Side-chain recognition between a nanobody and dephospho-CoA kinase

The starting design is a 120-residue nanobody directed at dephospho-CoA kinase from Sebaldella.

Target sequence: MVLGITGGIATGKTAVSNILQEMGFDIIDMDIISREVIKLPEIIEMLTKEFGTDILNNGGIDRKKLRNAVFDSREKVDRLDSIMHPAIIKISKEKIKELKDMKKKLIVVVIPLLFEVNLEYLADKILLVAASREKQTERIIKRDNTNRTDAENIINSQMSLDEKRKKSDYIIENNGNLSELRRKVLEFLNNLNYTGENI

Starting nanobody: QVQLQESGGGLVQAGGSLRLSCAASGSILGYDTVGWYRQAPGKQRELLASINSFGEINYADSVKDRFTISRDNAKNTVYLQINSLKPEDTAVYYCNSFVETLIGFTIEYWGQGTQVTVSS

This is the structural model for those sequences.
């Protein structure tokens, strides 16, 4: 079974995936894949052809320089995404296939923007890691050393957690400490086994 | 290049209404998160309302009963209807277009602002 894990900004998806990894589950993380993809020679060549060599530092993509190359043109933003998205999806599907070929019972894929970019088809079941809006806001302010207005702007730009709750098969509410979250992850795994799904 | 232009501000009596417009070139506002902000002299810029690419709307508590955001994709324009205006609503009103790339770049475009002045 392919379990897709998603959430919203600062809901604690990484904390859930870390707990699952400590329990011995194989984790495919699309944020990690995104950072690996940008280091591939063919992707570096495509980005350099599109945006020029000024985006490079020591033969690799410099993230700040890349942002500066695209920020003034919505067309350039779209071209950046059109290069990155297919490559991220391709690598993600290859990793899923490798684990399926190894007969892994549960394959965990962390998909931060699962609903926003229509990636539901990658998973058999979807787990949402959610939090209250106040917890998200508090965590963003602390994490990014920012203010409430900026935190709210980022939260508002993503699909609401209420809409994601409606679209998800399972929900973990992460409003407490790590000990409470670990308990909820254990309860989720037990419920998955109790429902007769082969893990 | 992305250009945002606010219009519809002006002088209005307390209790009155205005309709602010944000028109864009070089961007399609229906695919972005569009926000309305205001900044009074000596105050920080305040988020009032937003509409995201999924059509979800958020309002600040201070204005949620008086202000209405809407989008007209055919005109590539976002509106802010501002009703029951009070002298404390006097500010420069800005629109903003917000986009996040798939690799996590946050990119914003701002208009020049339109003045709203509410007389008592």
């Amino acid at each position: 079974m392919v379990l897709g894990i998603t959430g919203g900004i600062a809901t604690g998806k990484t904390a859930v995936s870390n707990i699952l990894q400590e329990m011995g589950f194989d984790i495919i993380d699309m944020d990690i894949i995104s950072r690996e993809v940008i280091k591939l020679p063919e992707i570096i060549e495509m980005l350099t052809k599109e945006f020029g060599t000024d985006i490079l530092n020591n033969g690799g993509i410099d993230r700040k320089k890349l942002r500066n190359a695209v920020f003034d043109s919505r067309e350039k933003v779209d071209r950046l995404d059109s290069i990155m998205h297919p490559a991220i999806i391709k690598i993600s599907k290859e990793k899923i296939k490798e684990l399926k070929d190894m007969k892994k019972k549960l394959i965990v894929v962390v998909i931060p923007l699962l609903f926003e970019v229509n990636l539901e088809y990658l998973a058999d079941k979807i787990l949402l890691v959610a939090a209250s809006r106040e917890k998200q806001t508090e965590r963003i302010i602390k994490r990014d050393n920012t203010n409430r207005t900026d935190a709210e702007n980022i939260i508002n730009s993503q699909m609401s957690l209420d809409e994601k709750r409606k679209k998800s098969d399972y929900i973990i509410e992460n409003n407490g400490n790590l000990s409470e979250l670990r308990r909820k992850v254990l309860e989720f795994l037990n419920n998955l086994n109790y429902t007769g799904e082969n893990i | 290049q992305v250009q945002l232009q606010e219009s519809g501000g002006g002088l209005v009596q307390a209790g009155g209404s205005l309709r602010l417009s944000c028109a864009a070139s070089g961007s399609i506002l229906g695919y972005d998160t569009v926000g309305w902000y205001r900044q009074a002299p000596g105050k920080q810029r305040e988020l009032l309302a937003s509409i995201n690419s999924f059509g979800e709307i958020n309002y600040a508590d201070s204005v949620k009963d008086r202000f209405t955001i809407s989008r007209d994709n055919a005109k590539n324009t976002v509106y802010l209807q501002i009703n029951s205006l009070k002298p404390e609503d006097t500010a420069v009103y800005y629109c903003n277009s917000f986009v996040e790339t798939l690799i996590g770049f946050t990119i914003e475009y701002w208009g020049q602002g339109t003045q709203v002045t509410v007389s008592s």

All structures and outcomes here are computed predictions, with no laboratory measurement behind them. Residues are numbered sequentially along each chain, not by an antibody scheme.

The nanobody's CDR3 lays Leu102, Ile103 and Phe105 against a largely helical stretch of the target, from Arg63 to His85. In CDR2, Asn52, Phe54 and their neighbours meet target residues Asn156 to Ser160. CDR1 pairs Asp32 with target Arg74, while framework residues Tyr37 and Leu47 rest on the target helix bearing Thr149 and Asn153. Each mutant is made from, and compared with, the best design so far, called the baseline.

1. The CDR2 mutation F54N sharply decreases predicted affinity. Phe54 lies against target Glu116 and Met159, whereas asparagine only grazes Met159. Nearby, binder Asn52 loses its hydrogen bond to the backbone of target Asn156. A small amide probably cannot replace the ring's broad nonpolar surface, and new contacts from binder Tyr37 and Glu100 do not compensate.

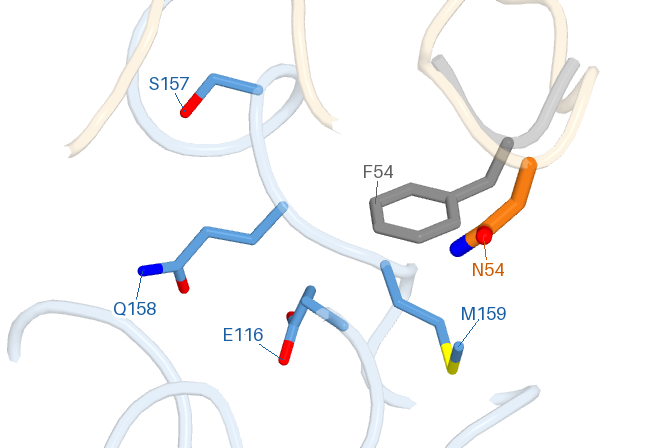
F54N is shown with the old side chain in gray, the new one in orange, and target Glu116, Ser157, Gln158 and Met159 in blue. Dashes in these pictures mark polar contacts in a single prediction; the text goes by what most predictions agree on, which may be fewer bonds.

2. With I103W in CDR3, the mutant ranks lower. Ile103 contacts target Leu80 and Met84 while its backbone hydrogen-bonds to Arg63. Tryptophan keeps the nonpolar contacts but loses that bond, and it hydrogen-bonds to target Asp81 as binder Leu102 lets go of the same residue. The bulky indole seems to disturb how the loop sits.

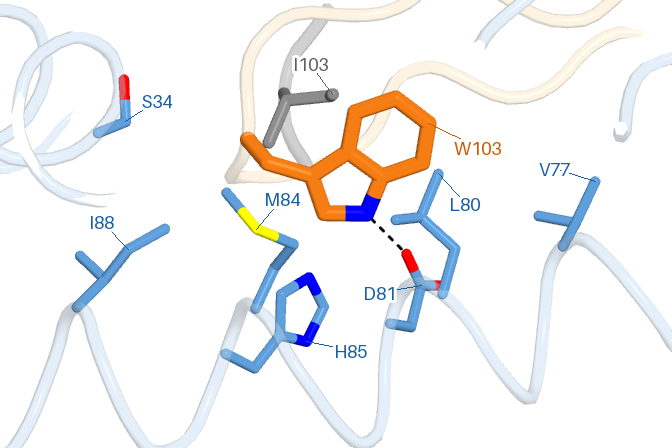
I103W is shown among target residues including Leu80, Asp81, Met84 and His85.

3. N52H, in CDR2, ranks far below the baseline. Asn52 hydrogen-bonds to the target backbone at Asn156 and Gln158 and rests against Ser157; histidine merely leans on Gln158. Binder Ser50 and Asn58 also lose their hydrogen bonds to target Asn156, suggesting that the compact amide holds a wider polar network in register.

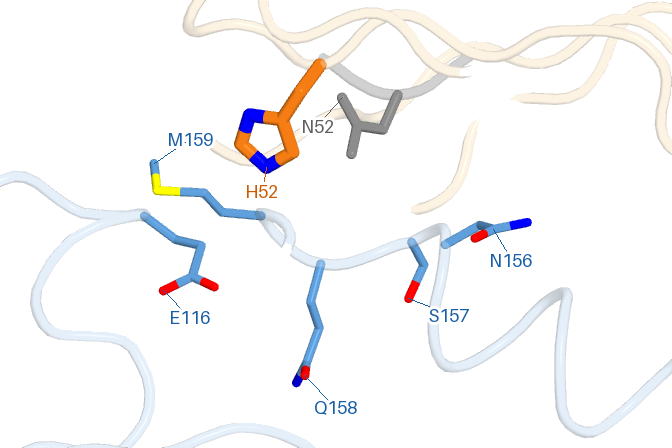
N52H appears beside target Asn156, Ser157, Gln158 and Met159.

4. Predicted affinity increases with F98L, near the start of CDR3. Phenylalanine contacts target Ser157, while leucine settles against Asn153, a turn earlier on the same helix. Binder Glu100 gains a hydrogen bond to target Gln158, and binder Val2 reaches target Arg74. A smaller aliphatic side chain may let the surrounding surfaces fit together better. This mutant becomes the baseline.

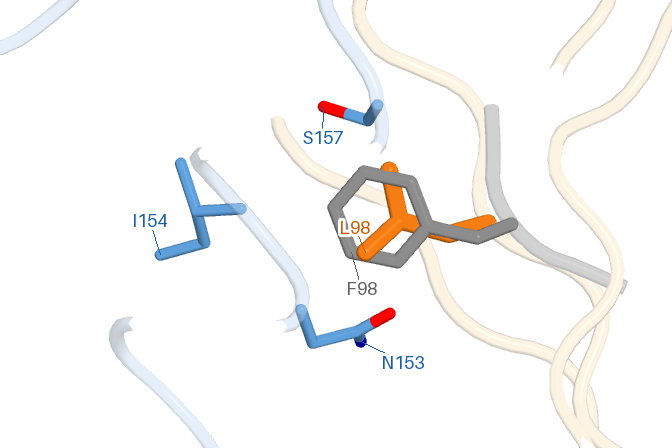
F98L is drawn with target Asn153, Ile154 and Ser157.

5. The CDR3 mutation F105V brings a large decrease in predicted affinity. Phe105 spans target Arg63, Leu66, Arg67 and Leu80, where leucines and the hydrocarbon stems of arginines can cradle a ring. Valine reaches only Arg67, and the backbone of binder Thr106 loses its hydrogen bond to that residue. Both the lost packing and the loosened neighbour probably contribute.

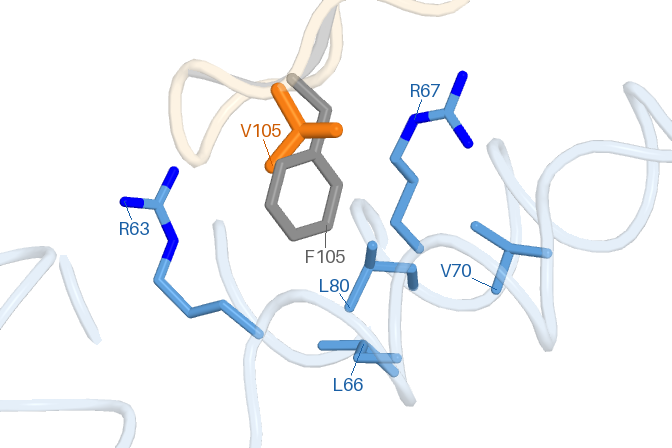
F105V is shown with target Arg63, Leu66, Arg67, Val70 and Leu80.

6. F54N, now made on the baseline carrying Leu98, again ranks far lower. Here the ring touches target Glu116, Gln158 and Met159, and asparagine retains only a faint contact with Met159. As before, binder Glu56 also loses its packing against that methionine. The repeated result supports a need for substantial packing at position 54 in either background.

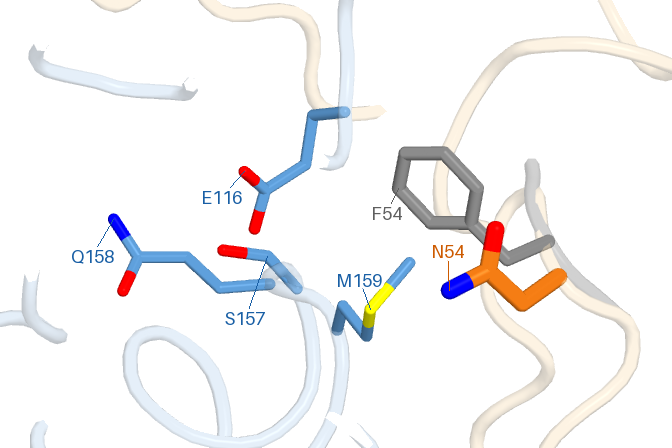
F54N appears with target Glu116, Ser157, Gln158 and Met159.

7. The CDR1 mutant T33S ranks higher. Threonine and serine both sit against target Ser157, so the direct contact does not explain the gain. Elsewhere, binder Tyr37, Glu100 and Leu102 gain packing against target Asn153, Leu113 and Val117, respectively. Removing a methyl group may allow a closer overall fit. T33S joins F98L in the baseline.

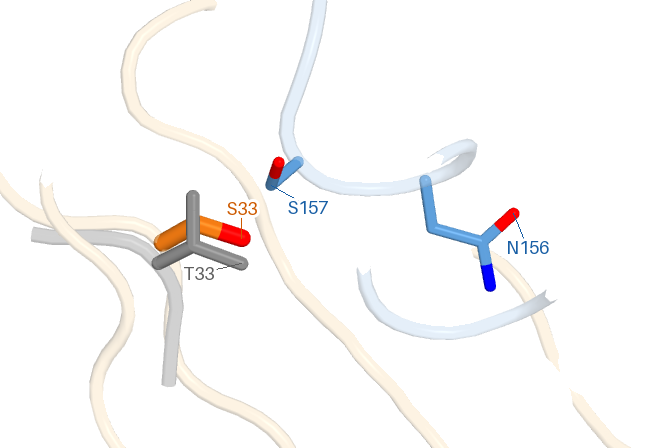
T33S is drawn beside target Asn156 and Ser157.

8. D32W, also in CDR1, leaves predicted affinity about the same. The salt bridge from Asp32 to target Arg74 gives way to an indole lying against that arginine. In the framework, Tyr37 and the Leu47 backbone gain hydrogen bonds to target Asp150 and Thr149, respectively. The new interactions apparently offset the lost charge pair, and the baseline keeps Asp32.

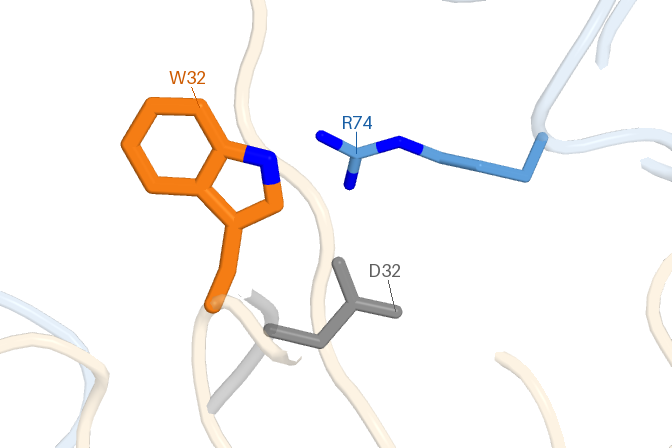
D32W is shown next to target Arg74.

9. Predicted affinity decreases steeply with N52D in CDR2. Asn52 bonds to the target backbone at Asn156 and Gln158, but the mutant cannot be placed reliably enough to describe its contacts. Aspartate has nearly the same shape as asparagine, yet it is charged and its side chain cannot donate a hydrogen bond. Either difference could account for the loss.

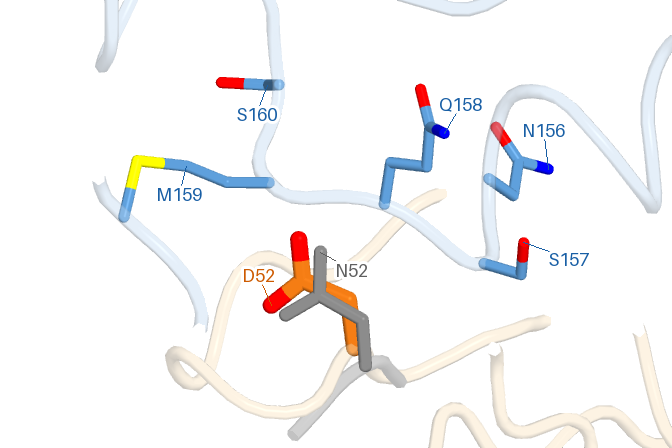
N52D is drawn with the target segment from Asn156 to Ser160.

10. F105G, which removes this CDR3 side chain, ranks lower. The ring's contacts with target Arg63, Leu66, Arg67 and Leu80 vanish, and glycine makes no lasting contact of its own. The penalty is nevertheless smaller than for valine, possibly because binder Thr106 keeps its backbone hydrogen bond to target Arg67.

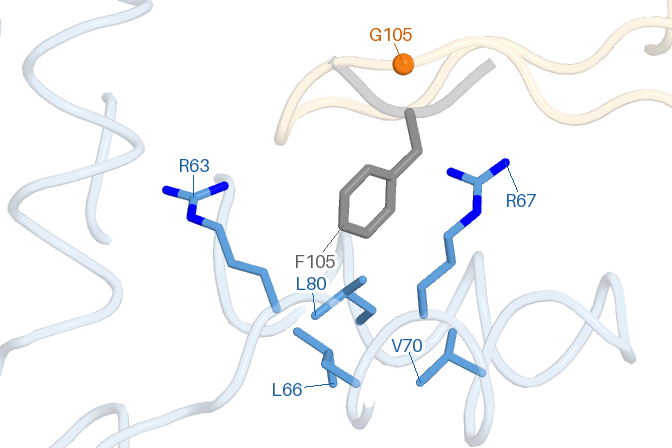
F105G appears with target Arg63, Leu66, Arg67, Val70 and Leu80.

11. The CDR3 mutant L98V ranks about level with the baseline. Leu98 by now touches target Asn153, Ile154 and Ser157, whereas valine touches only Ser157. Since the extra contacts seem dispensable, the earlier gain at this position more likely came from removing the bulky ring than from reaching Asn153. Leucine is retained.

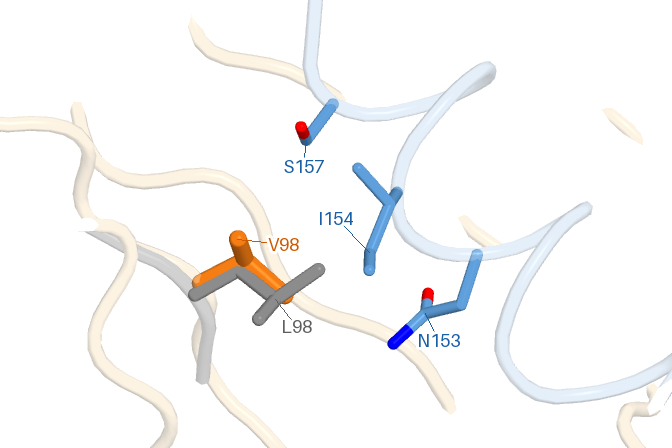
L98V is shown beside target Asn153, Ile154 and Ser157.

12. With F105R in CDR3, predicted affinity decreases greatly. The ring's packing is replaced by a positive charge close to target Arg67, which probably repels it. Binder Glu100 loses its hydrogen bond to target Gln158. As with valine, and unlike glycine, the backbone bond from binder Thr106 to target Arg67 also disappears.

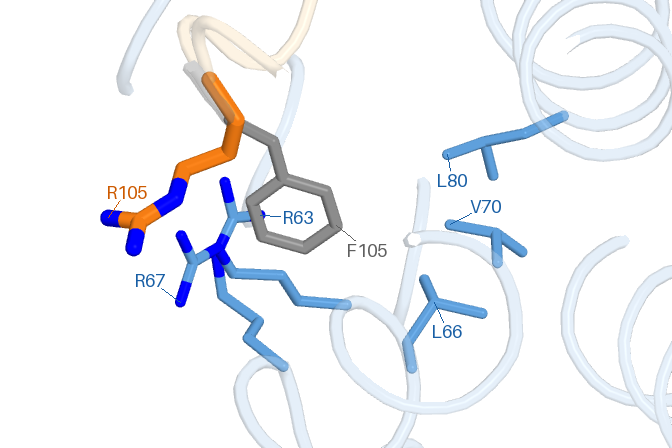
F105R is drawn among target Arg63, Leu66, Arg67, Val70 and Leu80.

13. Y31K, in CDR1, increases predicted affinity. Tyrosine has no persistent contact with the target, and lysine only brushes target Arg74, a residue of like charge. These contacts do not explain the improvement, although a flexible, charged side chain may suit a position at the rim of the interface. Y31K is carried forward with T33S and F98L.

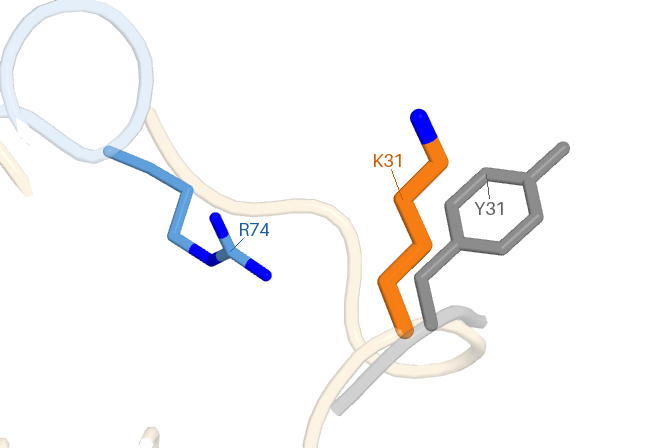
Y31K is shown with target Arg74.

14. Y109W, at the end of CDR3, makes no appreciable difference to the ranking. Both side chains hydrogen-bond to the backbone of target Phe71. Tryptophan adds packing against target Phe71 and Arg74, while binder Leu98 loses touch with target Asn153. Either aromatic hydrogen-bond donor appears to serve, and Tyr109 stays.

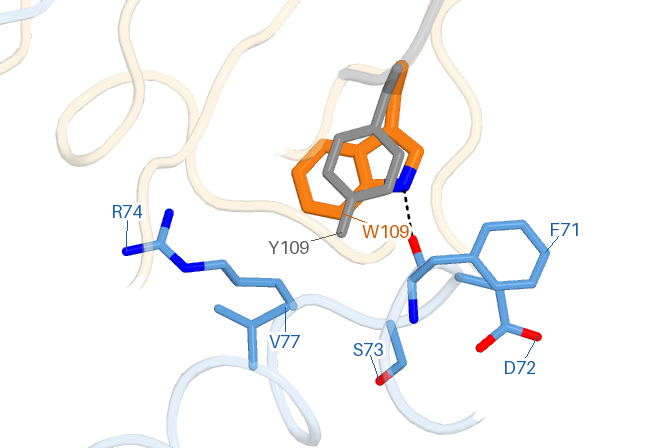
Y109W appears with target Phe71, Asp72, Ser73, Arg74 and Val77.

15. The CDR1 mutant K31L ranks lower. Lysine's glancing contact with target Arg74 is lost, and leucine finds no stable partner. Binder Phe54 also parts from target Gln158, though binder Ile28 and Leu98 gain contacts. The cause is unclear, but the result fits a preference for a hydrophilic side chain where there is little to pack against. Lys31 remains.

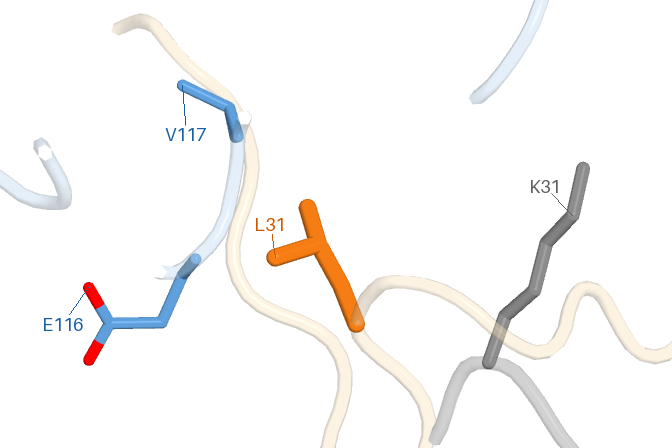
K31L is shown with the old binder laid onto the new pose, alongside target Glu116 and Val117.

The best design overall carries Y31K, T33S and F98L. It ranks far higher than the starting nanobody, and its interface is predicted with confidence.

Final nanobody: QVQLQESGGGLVQAGGSLRLSCAASGSILGKDSVGWYRQAPGKQRELLASINSFGEINYADSVKDRFTISRDNAKNTVYLQINSLKPEDTAVYYCNSLVETLIGFTIEYWGQGTQVTVSS

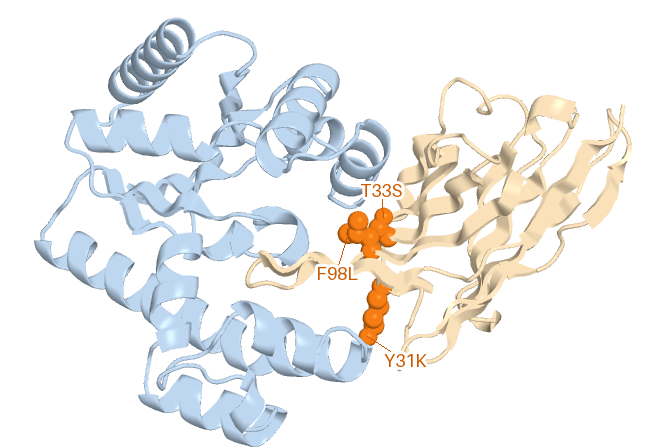
The whole final complex is shown with the target in pale blue, the binder in pale orange, and the side chains changed by Y31K, T33S and F98L as orange spheres.

Against this target, the predictions favor a binder anchored through both CDR2 and CDR3. In CDR2, they call for the neutral amide of Asn52 facing the target backbone at Asn156 and Gln158, and for the ring of Phe54 over target Glu116 and Met159. In CDR3, they favor Phe105 among target Arg63, Leu66, Arg67 and Leu80, with Ile103 against target Leu80 and Met84.

Around these anchors, modelled affinity benefits from modest side chains facing the target helix from Asn153 to Ser157: serine at binder position 33, and leucine or valine at 98. Lysine is preferred to tyrosine or leucine at binder position 31, while 32 and 109 accept tryptophan without gain. The changes to avoid in the binder, according to the predictions, are histidine or aspartate at 52, asparagine at 54, tryptophan at 103, and a small or positively charged residue at 105.